# Varying a minibinder against small nuclear ribonucleoprotein F

The target is eukaryotic small nuclear ribonucleoprotein F.

Target sequence: MSKIEALAPKPFLYDLKGKKIAVRLKWGGMEYRGILASVDSYMNLQLAATEEWIDGANKGPLGEVLIRCNNVLFVRGIDDEQQQSQQQQQE

Starting binder sequence: PSAEEKVEALARKLAEKYAEEPGNPLLMWEAYDEEEDKILHLWIKAIRDENGEISLKLIYGVAKPDKPEDIEERELTESQLEVIAKAVEALN

The two are predicted to dock like this:
Amino acid sequence: MSKIEALAPKPFLYDLKGKKIAVRLKWGGMEYRGILASVDSYMNLQLAATEEWIDGANKGPLGEVLIRCNNVLFVRGIDDEQQQSQQQQQE
Amino acid sequence: PSAEEKVEALARKLAEKYAEEPGNPLLMWEAYDEEEDKILHLWIKAIRDENGEISLKLIYGVAKPDKPEDIEERELTESQLEVIAKAVEALN
Repeated sequence: MSKIEALAPKPFLYDLKGKKIAVRLKWGGMEYRGILASVDSYMNLQLAATEEWIDGANKGPLGEVLIRCNNVLFVRGIDDEQQQSQQQQQE
Repeated sequence: PSAEEKVEALARKLAEKYAEEPGNPLLMWEAYDEEEDKILHLWIKAIRDENGEISLKLIYGVAKPDKPEDIEERELTESQLEVIAKAVEALN
């Protein structure tokens, strides 16, 4: 019988490596969206091609960002399959 | 209500608050148990089943302050559950 089916956060985060994610901070309205480049043993997150989002508004690129895990409210994957996130509203 | 029930009620409210967020968010909290000198962790994972329904899984962890990277996943005591519940309430 496997005990590994426990839903530890590391398997969830490791599955997201190389994919675009959003990291919401514990301060309301702030999040970073970027590609999850690495997860260290303290669960700190390094994002690449990161953009800062405040209150749903894209505030621009930040490049590489290191996010301390204790500042994170949540992490989620961004599903690029269903949407063209590179598109800009009306063209 | 028990401390565990309080934490579960708070977790449900948070899941409802962030239900519009796609991508199965993983929520994270830390709190300090000054009585035992431990760092407490709460992770809340939204799990989407085959029917698209969202259920929550709560995962608790404990670490020593001098080795915060060594997080042991385990059940929390009633006192520890009260501590983490207050931390979740205080941030919202």

All structures and binding outcomes here are computed predictions, with no measurements behind them.

## Step 1: p.Glu30Leu

Q: Glu30, on the binder's first strand, rests against target Asn70. What happens with a nonpolar leucine there?

A: The mutation is computed to be unfavorable. The binder can no longer be placed reliably, so its new contacts are unknown. A polar side chain may be a better neighbor for the asparagine.

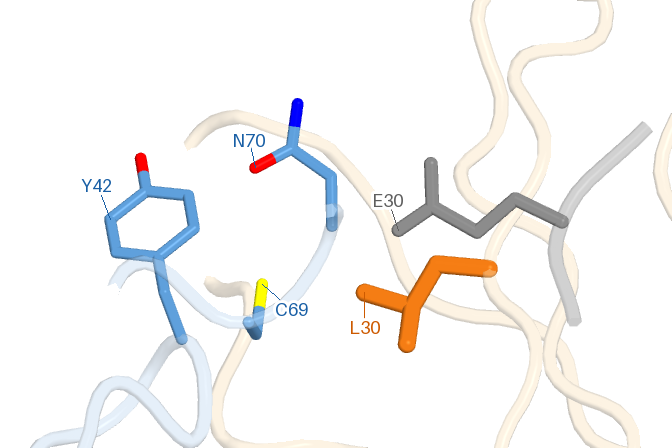
p.Glu30Leu near target Tyr42, Cys69 and Asn70, with the old side chain gray, the new one orange and target residues blue. In every panel, a dashed line is a polar contact in that particular model; the description keeps to bonds found in a majority of the models.

## Step 2: p.Trp43Ser

Q: On the binder's second strand, Trp43 lies against target Pro9. Can a small serine take its place?

A: Serine is predicted to destabilize the complex, and the binding arrangement becomes uncertain. Proline rings sit well on aromatic faces, and serine probably offers too little surface.

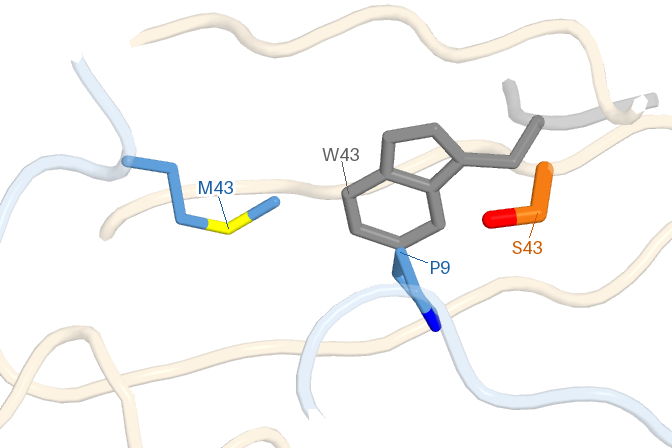
p.Trp43Ser beside target Pro9 and Met43.

## Step 3: p.Trp29Phe

Q: The binder's first-strand Trp29 contacts target Lys26 and Leu73. How does a smaller aromatic compare?

A: It is computed to be neutral, so the parent sequence, the best design so far, keeps tryptophan. Phenylalanine reaches the same partners, suggesting that one ring suffices, although binder Lys45 loses touch with target Phe12.

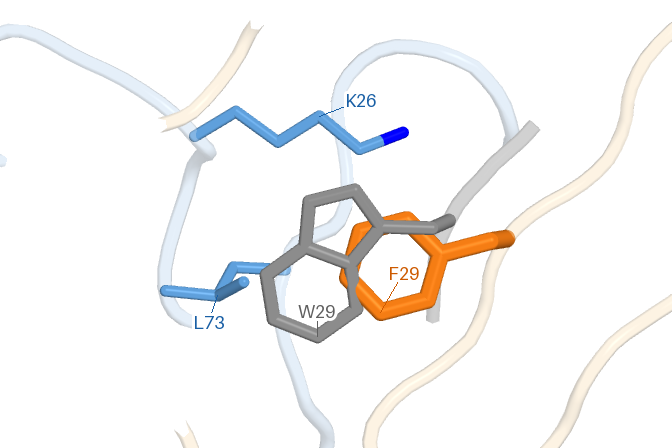
p.Trp29Phe with target Lys26 and Leu73.

## Step 4: p.Met28Leu

Q: Met28, on the same binder strand, touches target Val72 and makes backbone hydrogen bonds with target Lys26 and Leu73. Is leucine interchangeable with it?

A: The swap is predicted to destabilize the complex severely, leaving no trustworthy binding geometry. Methionine is slender and flexible, whereas leucine branches and may crowd the place where the two backbones pair.

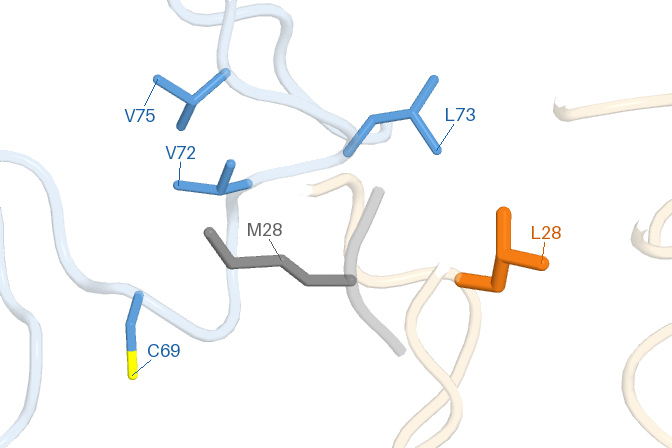
p.Met28Leu, overlaid on the parent's pose, with target Cys69, Val72, Leu73 and Val75.

## Step 5: p.Glu21Asp

Q: From a binder loop, Glu21 forms salt bridges with target Arg24 and Arg76 and touches target Phe74. What if the same charge sits on a shorter side chain?

A: Shortening it is computed to be unfavorable. The modelled placement is too doubtful for reading contacts, but aspartate may lack the reach to bridge the arginines.

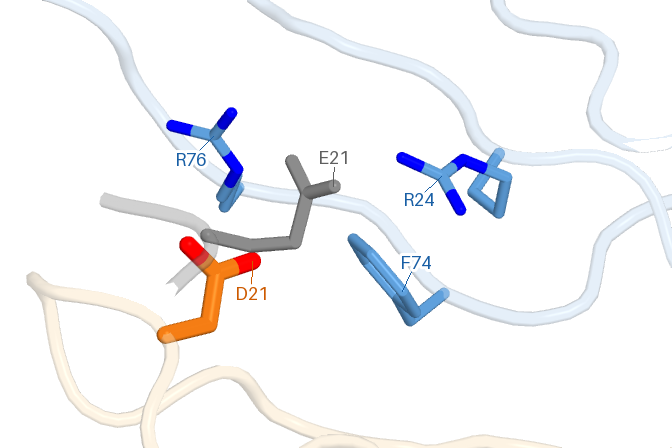
p.Glu21Asp near target Arg24, Phe74 and Arg76.

## Step 6: p.Leu27Phe

Q: Leu27, in the binder's first strand, leans on target Phe74. What does an aromatic ring do here?

A: Phenylalanine is predicted to stabilize the complex and joins the parent sequence. It keeps the contact with target Phe74 and adds Leu73, so the broader side chain probably covers this hydrophobic patch more fully.

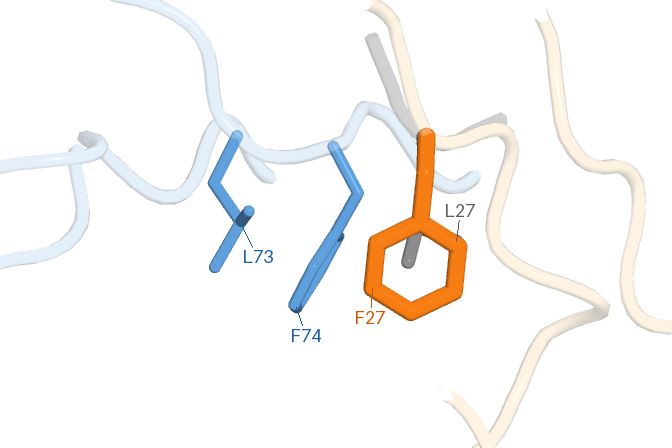
p.Leu27Phe against target Leu73 and Phe74.

## Step 7: p.Glu73Leu

Q: Binder loop residue Glu73 only grazes target Ala8. Does making it hydrophobic matter?

A: Predicted stability stays about the same, and the mutation is not kept. Leucine settles against target Ala8, while binder Pro22 loses contact with target Gln82. The new contact may bury too little surface to count.

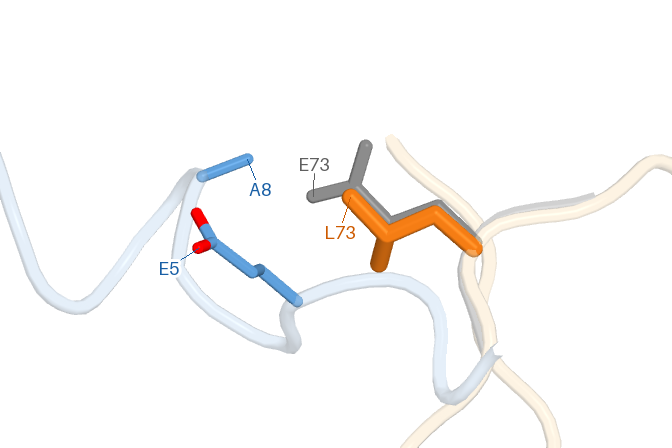
p.Glu73Leu near target Glu5 and Ala8, with the old binder overlaid on the new pose.

## Step 8: p.Pro22Ala

Q: Pro22 sits in a binder loop against target Arg76 and Gln82. How does alanine fare?

A: This mutation is computed to be unfavorable. Alanine only brushes target Arg76. Removing the proline ring takes away contact surface and may also loosen the loop.

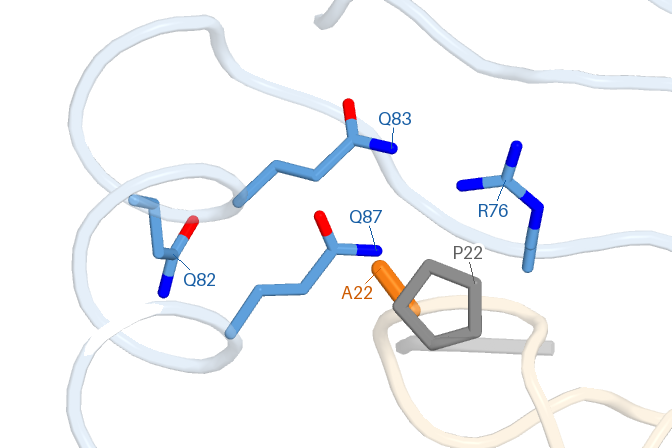
p.Pro22Ala with target Arg76, Gln82, Gln83 and Gln87.

## Step 9: p.Leu26Trp

Q: The binder's first-strand Leu26 touches target Phe12 and shares a backbone hydrogen bond with target Val75. What comes of a much larger side chain?

A: Tryptophan is predicted to destabilize the complex, despite keeping those contacts. Binder Met28 gains target Val75, and binder Glu69 gains a backbone hydrogen bond to target Lys10. Meanwhile, binder Lys45 and Pro22 lose target Phe12 and Gln82, respectively. The bulky ring may disturb the surrounding fit.

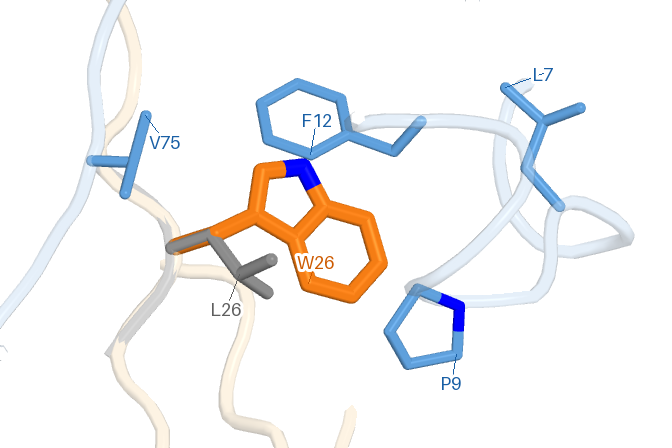
p.Leu26Trp among target Leu7, Pro9, Phe12 and Val75.

## Step 10: p.Ile71Tyr

Q: Ile71, in a binder loop, contacts target Met43. What does tyrosine change?

A: The computed effect is negligible, and isoleucine stays. Tyrosine leaves target Met43 and skims Ala8, Pro9 and Lys10. Among other shifts, binder Leu91 meets target Trp27, while binder Glu73 nears the like charge of target Glu5. Gains and losses may cancel.

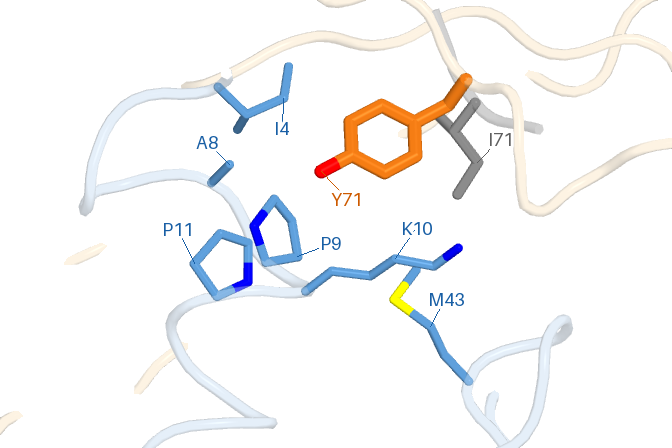
p.Ile71Tyr near target Ala8, Pro9, Lys10 and Met43.

## Step 11: p.Glu30Ile

Q: In the current parent sequence, first-strand Glu30 makes only glancing contact with target Cys69 and Asn70. Does isoleucine, a common strand residue, suit the spot?

A: Isoleucine is computed to be unfavorable. It presses against target Cys69, but the binder shifts and its Met28 loses the backbone hydrogen bond to target Lys26. Together with the leucine result, this suggests that branched hydrophobic residues fit poorly here.

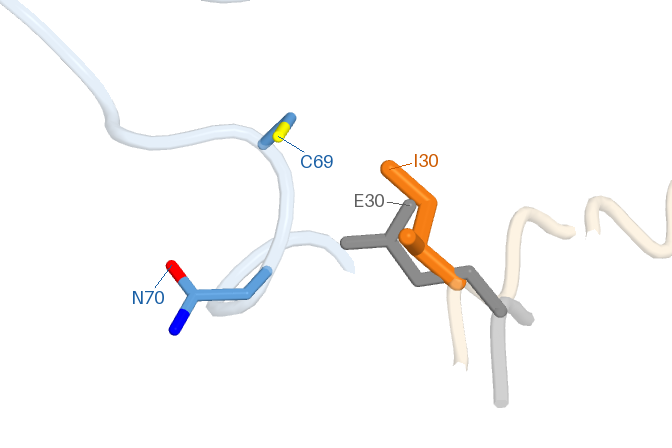
p.Glu30Ile beside target Cys69 and Asn70.

## Step 12: p.Pro22Tyr

Q: What if binder Pro22, the loop residue resting on target Arg76 and Gln82, becomes a large aromatic?

A: The change is predicted to destabilize the complex. Tyrosine makes a backbone hydrogen bond to target Arg76 but loses proline's packing. With small and large replacements both falling short, proline's constraint on the loop may be what matters.

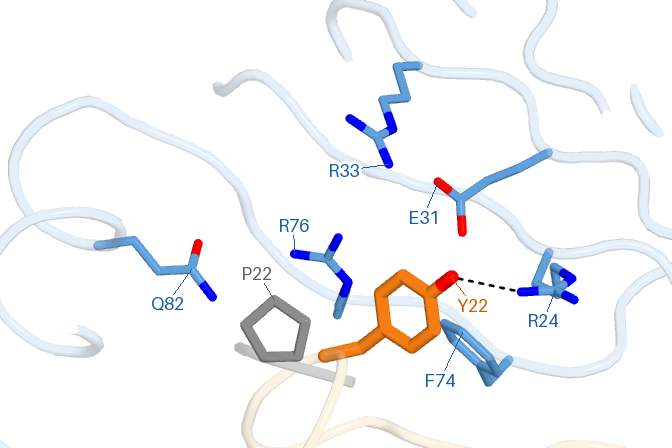
p.Pro22Tyr with target Arg24, Phe74, Arg76 and Gln82.

## Step 13: p.Tyr18Arg

Q: From the binder's first helix, Tyr18 covers target Leu73 and Phe74. Can arginine do that job?

A: Arginine is computed to be unfavorable. It retains target Phe74, loses Leu73 and brings a positive charge close to target Arg24. Repulsion and reduced hydrophobic cover probably both contribute.

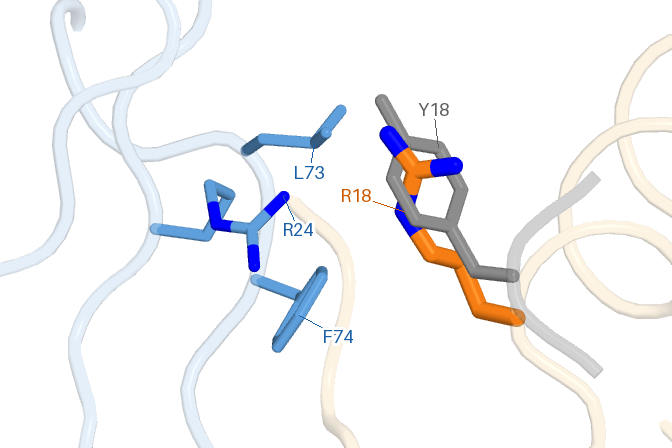
p.Tyr18Arg near target Arg24, Leu73 and Phe74.

## Step 14: p.Leu26Arg

Q: Binder Leu26 lies against target Phe12, its strand backbone paired with target Val75. What does a long, charged residue do there?

A: It is predicted to neither stabilize nor destabilize the complex appreciably, so leucine remains. Arginine keeps the old contacts and adds packing with target Leu16, a salt bridge to Asp15 and a hydrogen bond to the Phe12 backbone. Binder Met28 and Trp43 also reach target Phe12. The cost of drawing a charge out of water may offset these additions.

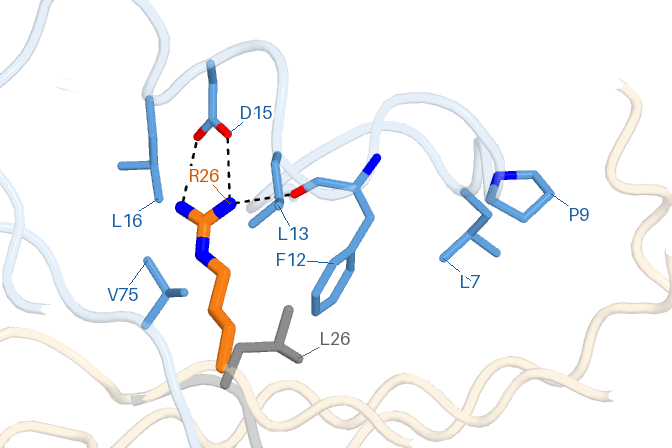
p.Leu26Arg with target Phe12, Asp15, Leu16 and Val75.

## Step 15: p.Lys45Phe

Q: Lys45, on the binder's second strand, touches target Phe12. What follows from trading its charge for a ring?

A: The trade is computed to be strongly favorable, and Phe45 enters the parent sequence. It contacts target Leu7, Ala8, Pro9 and Phe12, a nonpolar patch that likely prefers a hydrophobic partner. Binder Lys57 also gains packing with target Ile4 and hydrogen bonds to the backbone of target Glu5 and Leu7.

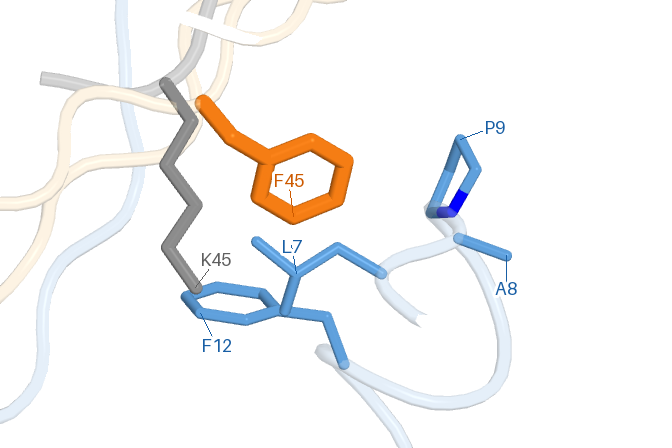
p.Lys45Phe among target Leu7, Ala8, Pro9 and Phe12.

## Step 16: p.Lys57Gln

Q: On the binder's third strand, Lys57 touches target Ile4 and Glu5 and hydrogen bonds to the target backbone at Ile4, Glu5 and Leu7. Can glutamine substitute?

A: Glutamine is predicted to destabilize the complex. The hydrogen bonds vanish, leaving faint contact with target Ile4 and Leu7. Lysine's longer reach and charged tip probably suit the backbone carbonyls better.

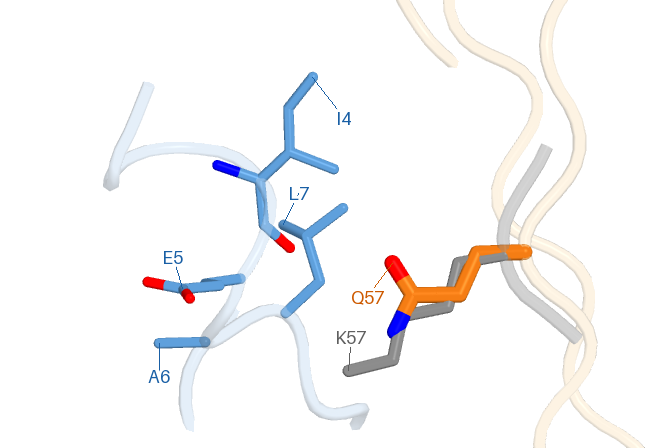
p.Lys57Gln alongside target Ile4, Glu5, Ala6 and Leu7.

## Step 17: p.Pro25Tyr

Q: Pro25, early in the binder's first strand, contacts target Phe74. How does tyrosine compare?

A: This mutation is predicted to stabilize the complex and is carried forward. Tyrosine spans target Phe74 and Arg76. Binder Tyr18 gains target Arg24 and binder Phe45 gains target Ile4, though binder Leu26 loses target Pro9. The ring's wider surface may help, as may removing a proline from a strand.

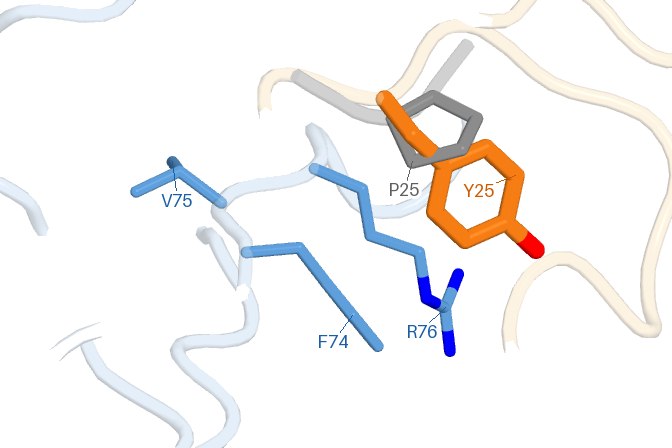
p.Pro25Tyr with target Phe74, Val75 and Arg76.

## Step 18: p.Leu26Ser

Q: Binder Leu26 now touches target Phe12 and Leu13, still pairing with the backbone of target Val75. What happens with a small, polar residue?

A: Serine is computed to be unfavorable. The backbone bond and target Phe12 contact survive, but Leu13 is lost, and target Ile4 exchanges binder Phe45 for binder Ser55. The position seems to need the carbon chain that leucine or arginine supplies, without tryptophan's bulk.

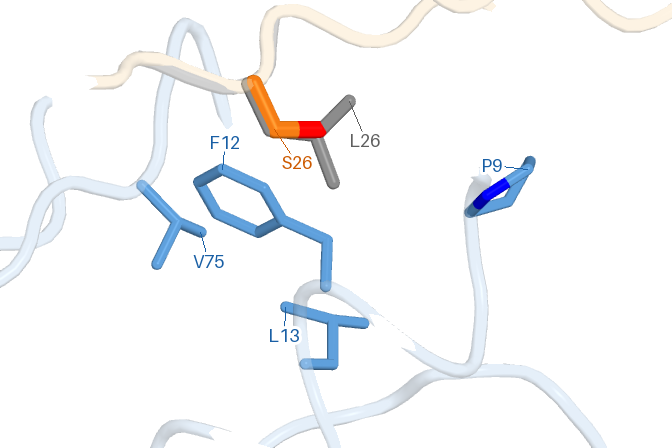
p.Leu26Ser near target Pro9, Phe12, Leu13 and Val75.

## Step 19: p.Phe45Ile

Q: The binder's second-strand Phe45 contacts target Ile4, Leu7, Ala8, Pro9 and Phe12. How does an aliphatic side chain fare?

A: Isoleucine is computed to be roughly neutral, and the parent sequence keeps phenylalanine. Isoleucine holds target Ile4, Leu7 and Ala8, while binder Leu26 picks up target Pro9. Hydrophobic character appears to matter more here than aromaticity.

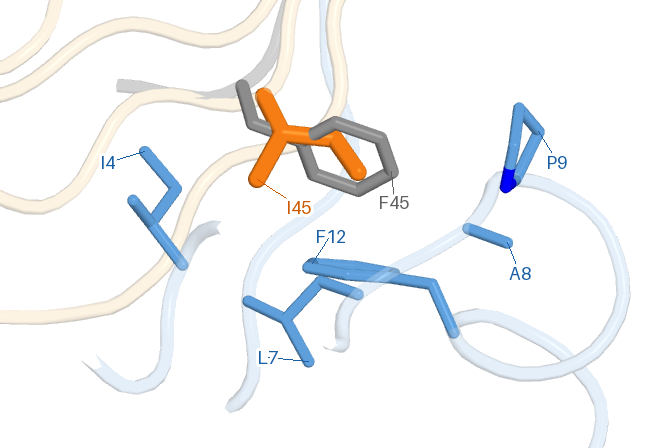
p.Phe45Ile among target Ile4, Leu7, Ala8, Pro9 and Phe12.

## The resulting design: p.Pro25Tyr, p.Leu27Phe and p.Lys45Phe

The best design carries these three mutations. Its interface is modelled with confidence, and its predicted binding is far more favorable than that of the start.

Final binder sequence: PSAEEKVEALARKLAEKYAEEPGNYLFMWEAYDEEEDKILHLWIFAIRDENGEISLKLIYGVAKPDKPEDIEERELTESQLEVIAKAVEALN

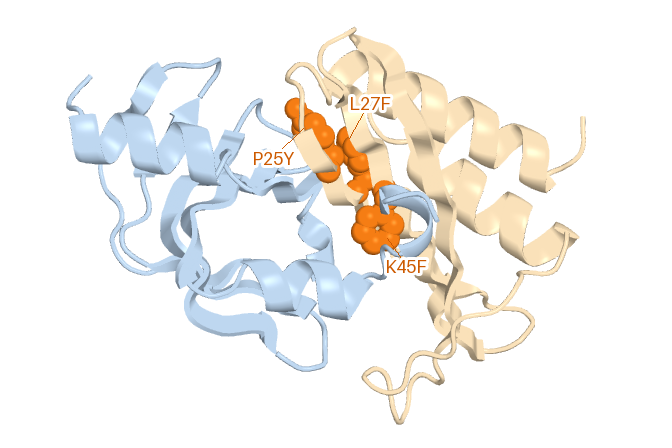
The whole final complex, with the target pale blue, the binder pale orange and the side chains from p.Pro25Tyr, p.Leu27Phe and p.Lys45Phe as orange spheres.

## What this target wants from a binder

The predictions favor a binder strand whose residues 26 and 28 pair with the backbone of target Val75 and Leu73. Methionine is strongly preferred over leucine at binder position 28. Position 26 accepts leucine or arginine, but does worse with serine or tryptophan. Aromatics at binder positions 18, 25, 27 and 29 cover the surface around target Leu73 and Phe74.

For the target's N-terminal stretch, from Ile4 to Phe12, the predictions favor tryptophan at binder position 43, a hydrophobic phenylalanine or isoleucine at 45, and lysine at 57 to reach the target backbone.

They argue against a positive charge at binder position 18, near target Arg24, and against branched hydrophobic residues at 30. They also favor leaving binder Glu21 and Pro22 alone, although those were varied in earlier parents and are not among the final design's main contacts. Extra contacts alone, as with arginine at 26 or leucine at 73, need not improve predicted binding.